# Shaping a minibinder against a Streptomyces recombinase

The target is a Streptomyces protein containing a resolvase/invertase-type recombinase catalytic domain, and the sequence used here may be just one domain of it.

Target sequence: MTTPPPLAFIYDRNVIQSTQHLDMRLTGCRNYADRHGWVVADQWIDLGDDALEEARPRFGALLEIMRREAPFRPVICLVHNWSRLAHDGGLRSALQTRVALAGGYCATTFDESDERSHAVLVGRGDA

The site spans helices, loops and part of a strand. It mixes charged target residues such as R13, R25, D49 and R84 with histidines and with the nonpolar V15, I16, M24, L52 and F110.

The binder is a 68-residue minibinder that meets this site with two helices and their adjoining loops.

Starting sequence: QYVYSEEELRAIRWAERLMRKQREGVKAAGITDPRILDEFAKDQESLYQSFLEQIRRNGLSDIKYEPD

Computed backbone of the complex, before any changes:
């Protein structure tokens, strides 16, 4: 009767084609997951215009897999820092809400998370 | 107030050099789209502050940099 370890879905974005900082951030996320005993599922990266727009097709692909796994284990969207979701607070909150609705939560490599804010992020219709 | 060690200051100077190289690369590539330039500027500021915060929280434990 053992619960599988949490599954980490690494997300990043890059508007400019500079691979060195991206590679360092992805390595940082993998190391963070390893230190916490989280299994890394994969990495999803939105590039160029996709990194600016709300659509975020790779983020969307991440969420589809997260929804399938959420009934069976904790699922975590892991980013380097909050700006990897967005600089705009409204857009960042919208993306965090999409993760919460998929059954998971977001965390950064700086020991920040929205796990305890889940009810606020998903918005209660019975307000 | 956090006081950076000499080794931490070297890592910070490395990060500053890398960010300057990235800004030069954007200019050399002829990128003029204001949406991309604005996002790039915000990314540089945010990532720099995150790098400093990482040092303040964890020292250099998770940072590999090229010395001067």
């Amino acid at each position: 009767m053992t619960t599988p370890p949490p599954l980490a879905f690494i997300y990043d974005r890059n508007v400019i084609q500079s691979t060195q900082h991206l590679d360092m951030r992805l390595t940082g996320c993998r190391n963070y997951a390893d230190r916490h005993g989280w299994v890394v599922a994969d990495q999803w990266i939105d590039l160029g215009d996709d990194a600016l727009e709300e659509a975020r097709p790779r983020f969307g692909a991440l969420l589809e897999i997260m929804r399938r796994e959420a009934p069976f284990r904790p699922v975590i969207c892991l980013v380097h820092n909050w700006s990897r979701l967005a600089h705009d607070g409204g857009l960042r909150s919208a993306l965090q809400t999409r993760v919460a609705l998929a059954g998971g939560y977001c965390a950064t490599t700086f020991d920040e998370s929205d796990e305890r804010s889940h009810a606020v992020l998903v918005g209660r219709g019975d307000a | 107030q956090y006081v950076y060690s000499e080794e931490e200051l070297r890592a910070i100077r490395w990060a500053e050099r890398l960010m300057r190289k990235q800004r030069e690369g954007v200019k050399a590539a002829g990128i003029t789209d204001p949406r991309i330039l604005d996002e790039f500027a915000k990314d540089q500021e945010s990532l720099y502050q995150s790098f400093l915060e990482q040092i303040r929280r964890n020292g250099l434990s998770d940072i590999k940099y090229e010395p001067d």

All structures here are computed models, so every outcome is a prediction rather than a measurement. Each design adds mutations to the running best, initially the starting sequence, and is compared with it.

## Helix 2 beside target L52 and H87

The first design changes L to K at position 9 and R to A at position 35. The pair is predicted to reduce affinity and is set aside. Binder L9, in helix 1, has no consistent target contact, while binder R35, in helix 2, rests against target L52. Alanine would give up most of that surface, but the variant cannot be placed reliably on the target, so the cause remains open.

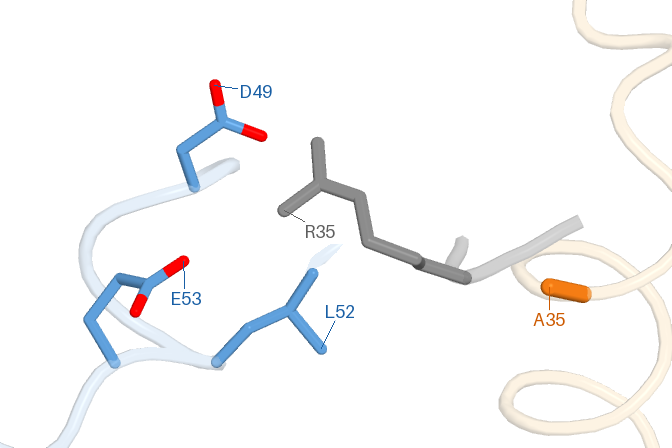
R to A at position 35, overlaid on the earlier pose near target D49, L52 and E53, with the old side chain gray, the new one orange and target residues blue. Each close-up shows one of several predicted models, with close polar atoms joined by dashes; the text goes by what most predictions agree on, which may be fewer bonds.

Next come K to R at position 42 and K to P at position 64. Engineered into the running best, they roughly preserve predicted binding and are not kept. Arginine retains the positive charge and lies against target H87, as lysine does. In the binder's tail loop, proline reaches target M24, where lysine has no lasting contact. Elsewhere, binder I36 meets target V15, while binder Q22 loses its hydrogen bond to target S18.

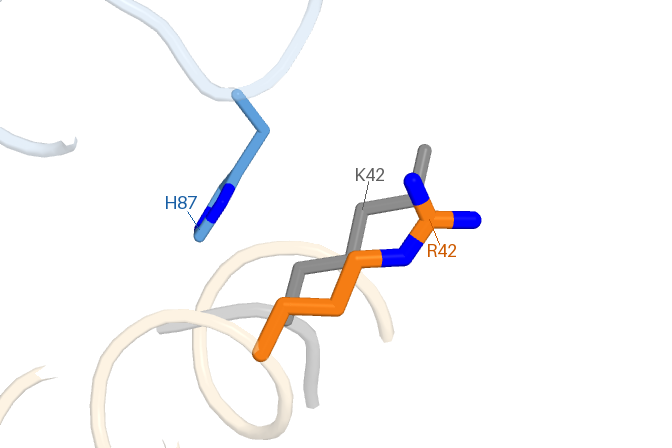
K to R at position 42, beside target H87.

## Both helices, from target H21 to F110

Another design changes A to Y at position 15 and Q to E at position 54. Per the model, this probably boosts affinity greatly, and it becomes the running best. In helix 1, the small alanine makes no regular contact, whereas tyrosine lies against target H21 and M24. An aromatic ring suits such neighbors, offering a broad face to a histidine ring and a flexible methionine.

In helix 2, binder E54 only grazes target F110, against which Q54 packs, and binder L47 gains contact with target R84. The tyrosine's packing is a plausible explanation, but the gain belongs to the pair, since neither mutation is tested alone.

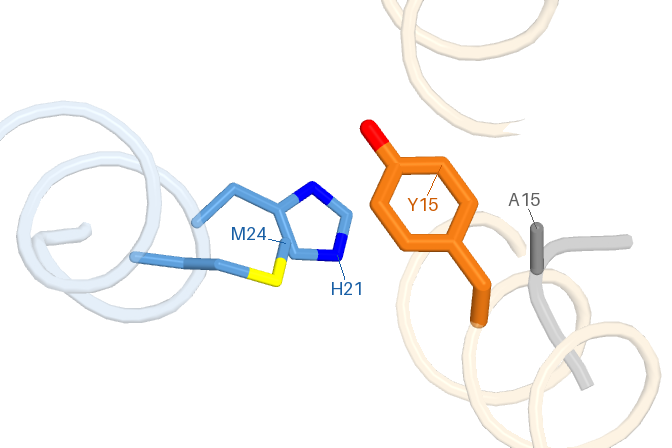
A to Y at position 15, with target H21 and M24.

The following design changes Y to W at position 15 and Q to L at position 22. The modeled complex is much less stable, so the running best stands. Tryptophan still meets target H21 and M24. Binder Q22, however, lies against target I16 and H21 and hydrogen-bonds to that histidine, while leucine, whose side chain cannot hydrogen-bond, settles against target S18. Binder I36 gains target I16, and binder L47 leaves target R84. Either the lost polar contact or the bulkier ring could be responsible.

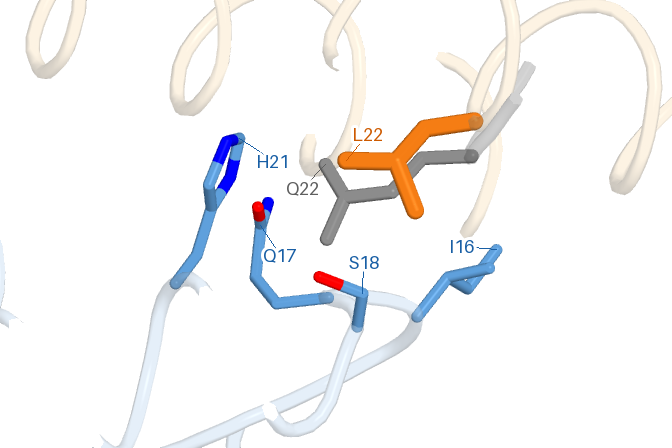
Q to L at position 22, among target I16, Q17, S18 and H21.

Now take K to Y at position 42 and E to S at position 53, both in helix 2. The predicted outcome is a large loss of binding, and neither is retained. Tyrosine keeps lysine's contact with target H87, but the short serine gives up most of glutamate's contact with target F110. Binder D43 also loses its salt bridge to target R13, suggesting that part of the cost arises at an unmutated neighbor.

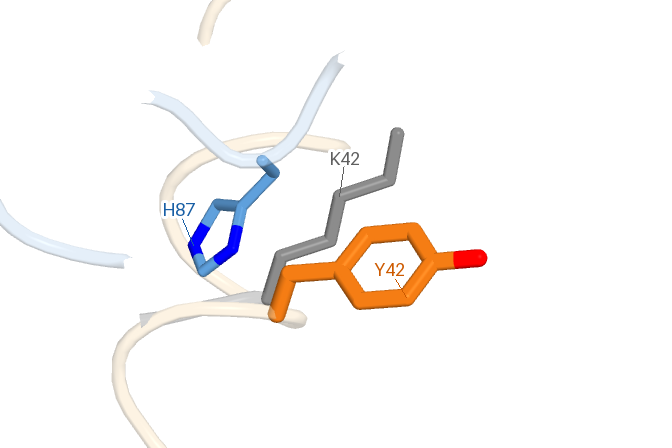
K to Y at position 42, beside target H87.

## Around the target's arginines

The next mutations are L to D at position 47 and K to P at position 64. In this model they appear to leave the binder better at binding, and both enter the running best. Binder L47, in helix 2, is a nonpolar residue lying against the positively charged target R25 and R84. Aspartate supplies a complementary charge and forms a salt bridge with target R25.

Proline again meets target M24. Meanwhile, binder L18 leaves target H21, and binder S46 loses its hydrogen bonds to target N81 and S83. The new charge pairing may outweigh these losses, though its effect is not separated from the proline's.

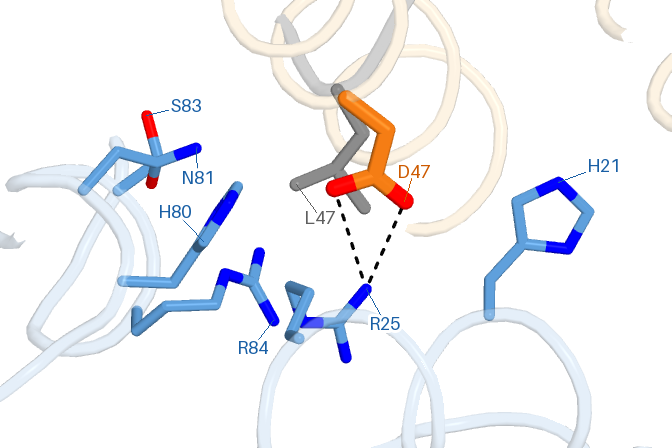
L to D at position 47, with target residues including H21, R25 and R84.

Consider L to F at position 18 with E to R at position 39. This variant is predicted to reduce affinity sharply and is dropped. In the running best, binder L18 touches target Q20, while binder E39 forms a salt bridge with target R13 and lies against target V15, L52 and H87. No dependable arrangement emerges for the variant, but an arginine facing target R13 would plausibly turn attraction into repulsion.

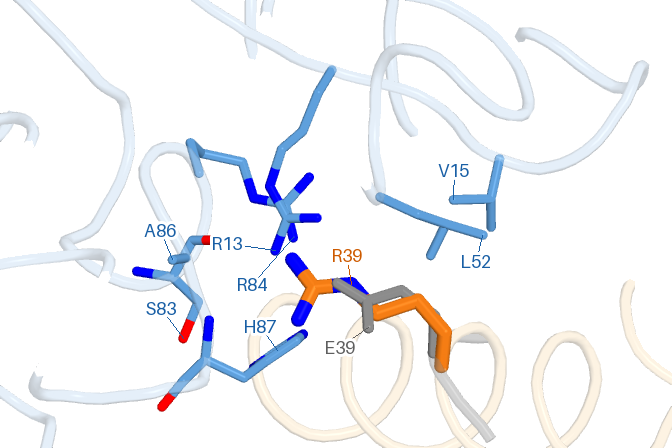
E to R at position 39, overlaid on the earlier pose near target R13, V15, L52 and H87.

Another design changes D to G at position 47 and D to H at position 62. Introduced into the running best, these loosen predicted binding, so both aspartates stay. Glycine loses the salt bridge to target R25 and may also weaken the helix. In the tail, histidine still touches target R35 but lacks aspartate's salt bridge to it. Binder S46 regains a hydrogen bond to target S83, and binder Q22 loses contact with target H21.

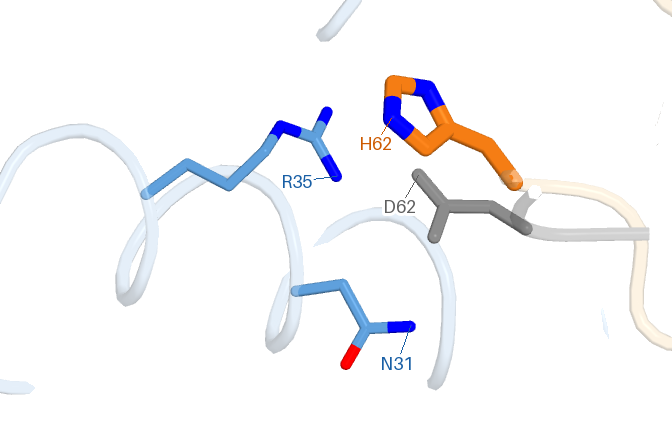
D to H at position 62, with target N31 and R35.

## Position 18 and the length of helix 2

Here L to F at position 18 accompanies R to A at position 35. According to the model, this probably lowers affinity, and the running best is unchanged. Phenylalanine keeps leucine's contact with target Q20 and extends to target H21 and M24. Binder Y15 and D47 also gain interactions with target H21, though binder Q22 leaves target I16.

Alanine, however, loses the salt bridge from binder R35 to target D49 and hardly reaches target L52. Both designs containing this alanine fare worse, which suggests, without isolating it, that the arginine is useful.

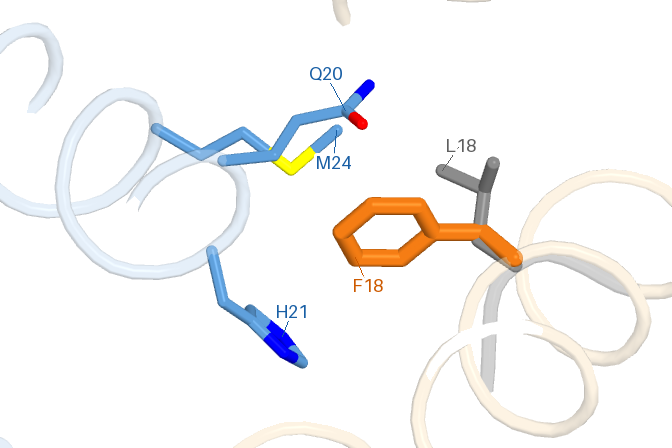
L to F at position 18, with target Q20, H21 and M24.

Following E to M at position 39 and E to F at position 53, the complex is computed to be far less stable, and the design is discarded. Methionine retains packing against target V15 and L52 but loses target H87 and the salt bridge to target R13. Phenylalanine meets target F110, as glutamate already does. Binder R35 also loses its bridge to target D49, while binder S46 gains a hydrogen bond to target S83. Nonpolar packing seems a poor substitute for charge pairing here.

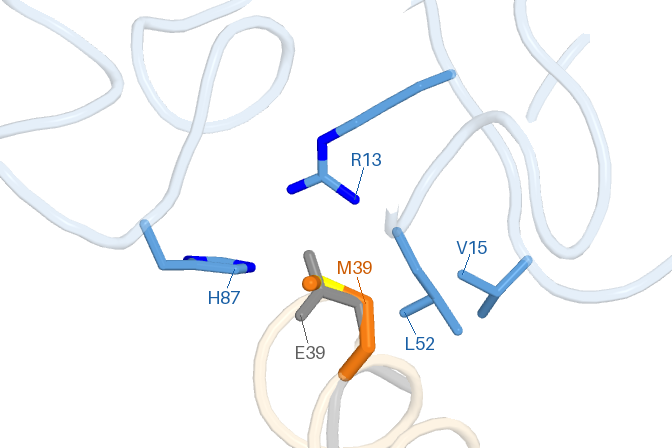
E to M at position 39, among target R13, V15, L52 and H87.

The next design changes E to K at position 39 and S to D at position 50. The expected outcome is a large loss of binding, and neither mutation carries forward. The variant's placement is too uncertain to show new contacts. Lysine would put a positive charge where glutamate pairs with target R13. Binder S50 hydrogen-bonds to target N81 and sits against target F110, a setting that may accommodate a charged aspartate poorly.

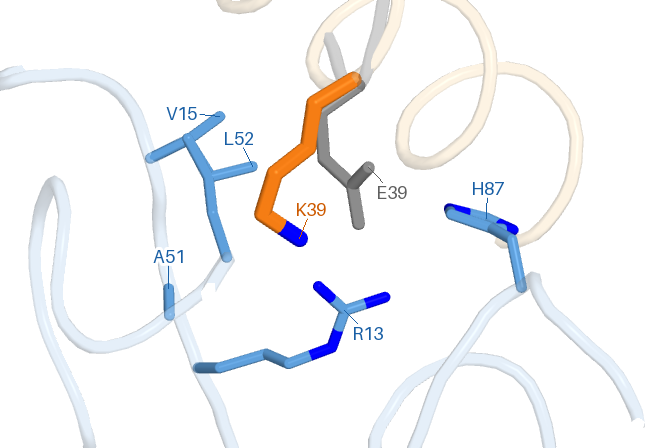
E to K at position 39, overlaid on the earlier pose near target R13, V15, L52 and H87.

Now L to F at position 18 comes with S to F at position 46. In the model the binder appears much worse at binding, and the pair is rejected. Position 18 trades target Q20 for target H21 and M24. Binder S46 only brushes the target, whereas phenylalanine presses against target N81, S83 and H87.

Other contacts disappear: binder Y15 with target H21, binder Q22 with target I16, and the hydrogen bond from binder S50 to target N81. The added bulk may buy local contact at the expense of the wider fit.

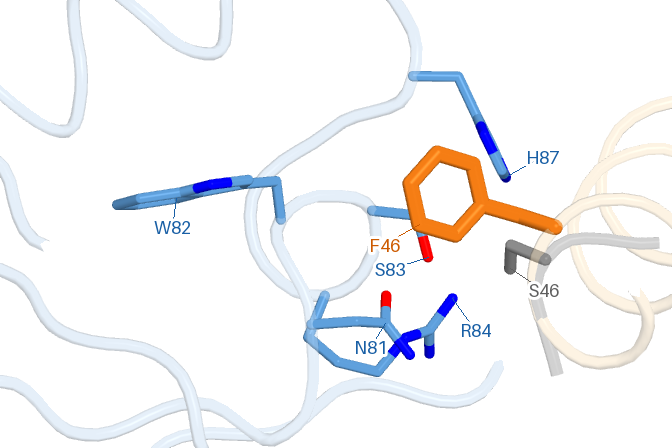
S to F at position 46, with target N81, W82, S83, R84 and H87.

## The tail loop and the helical faces

Take Q to A at position 22 and D to G at position 62. The variant is predicted to be about affinity-neutral and is not adopted. Alanine largely gives up glutamine's packing against target I16 and H21, and glycine loses the salt bridge to target R35. The bridges from binder R35 to target D49 and from binder D43 to target R13 also go.

In exchange, binder I36 meets target I16, and binder F40 and Q44 engage target Q17. These may compensate, but the contacts do not clearly explain the even result.

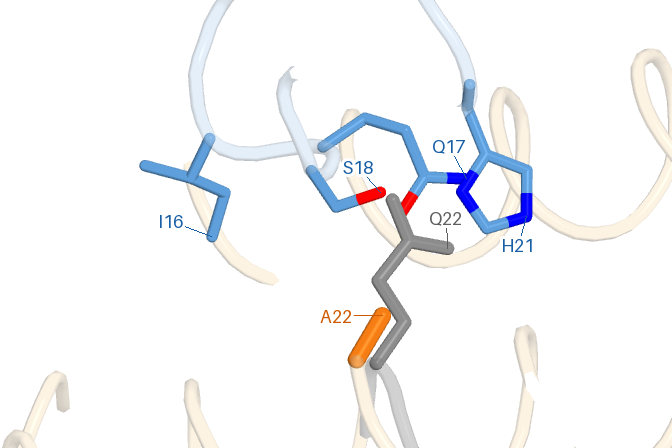
Q to A at position 22, among target I16, Q17, S18 and H21.

Built into the running best, K to R at position 42 and S to D at position 61 leave predicted binding about the same and are not kept. Arginine again takes lysine's place against target H87, and loop position 61 has no persistent contact either way. Both designs with this arginine are neutral, so it appears to be tolerated.

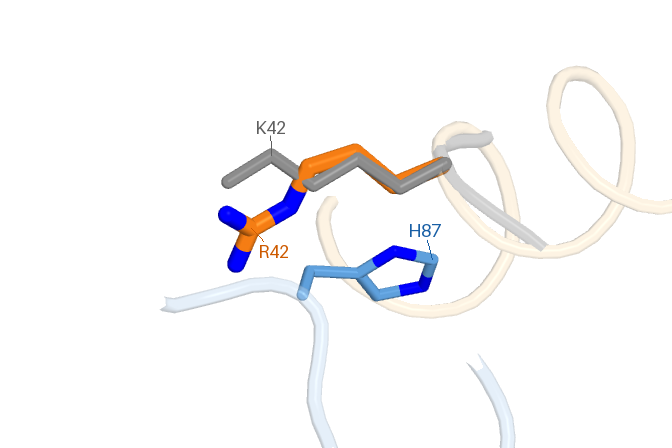
K to R at position 42, next to target H87.

Another design changes W to H at position 14 and D to W at position 43. Per the model, affinity probably falls steeply, and the running best holds. Binder W14 only skims target M24, but binder D43 forms salt bridges with target R13 and R84 and a hydrogen bond with target H87. The variant has no trustworthy placement, possibly because a large, uncharged ring cannot fill aspartate's role among these polar groups.

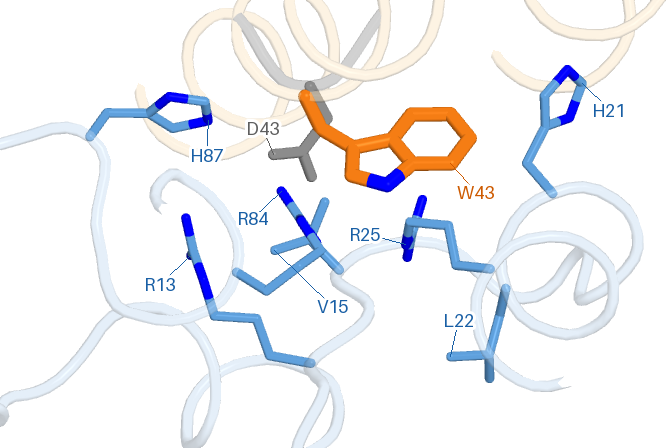
D to W at position 43, overlaid on the earlier pose near target R13, R25, R84 and H87.

After D to L at position 62 and P to V at position 64, the modeled complex is about equally stable, and the running best is retained. Leucine loses the salt bridge to target R35 and scarcely touches it, while valine lacks proline's contact with target M24. These tail contacts apparently contribute little, so a salt bridge seen in a model need not be an important one.

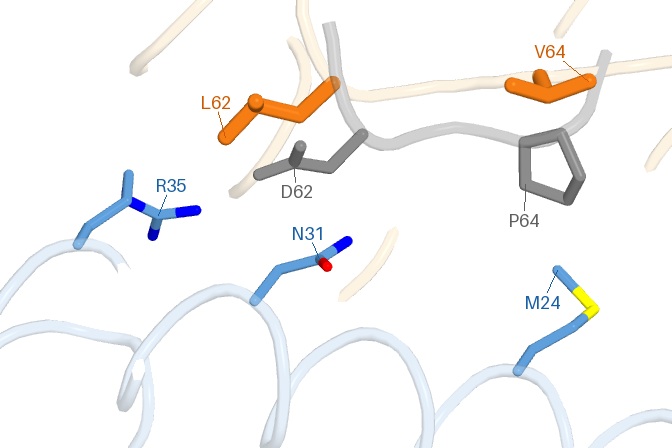
D to L at position 62 and P to V at position 64, with target M24, N31 and R35.

Next are M to L at position 19 and D to R at position 43. The computed outcome is a large loss of binding, and both are discarded. Binder M19, in helix 1, makes only glancing contact with target H21. Arginine at position 43 would place a long, positive side chain where aspartate pairs with target R13 and R84. Repulsion and crowding are reasonable inferences, although the variant yields no reliable structure to inspect.

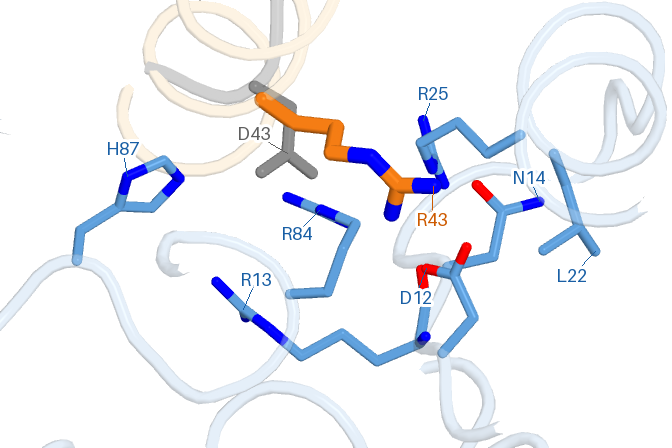
D to R at position 43, overlaid on the earlier pose near target R13, R25, R84 and H87.

## The whole interface

The best design overall carries A to Y at position 15, L to D at position 47, Q to E at position 54 and K to P at position 64. It is predicted to bind far better than the start, and its interface is modeled with confidence.

Final sequence: QYVYSEEELRAIRWYERLMRKQREGVKAAGITDPRILDEFAKDQESDYQSFLEEIRRNGLSDIPYEPD

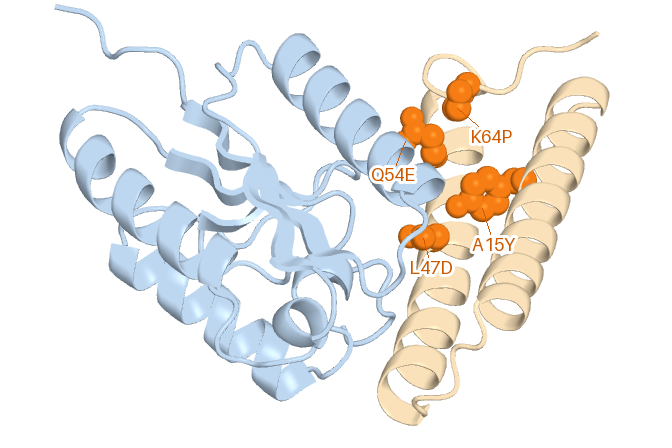
The final complex, with the target pale blue, the binder pale orange and the side chains that differ from the start shown as orange spheres.

The predictions favor an acidic face on helix 2, with binder E39, D43 and D47 meeting the cluster of target R13, R25 and R84. Around it, they favor an arginine at binder position 35 for target D49 and L52, lysine or arginine at 42 for target H87, and small polar residues at 46 and 50. Binder E53 and R57 lay longer side chains against target F110, with R57 also pairing with target D111. On helix 1, the favored design has tyrosine at 15 against target H21 and M24. Tail positions 61, 62 and 64 seem permissive.

Because the mutations come in pairs, these preferences remain inferences. The predictions argue most consistently against removing or reversing the negative charges at binder positions 39 and 43. They also discourage adding bulk merely to gain contact: every design with tryptophan at 15, phenylalanine at 18 or 46, or tyrosine at 42 is predicted to bind less well.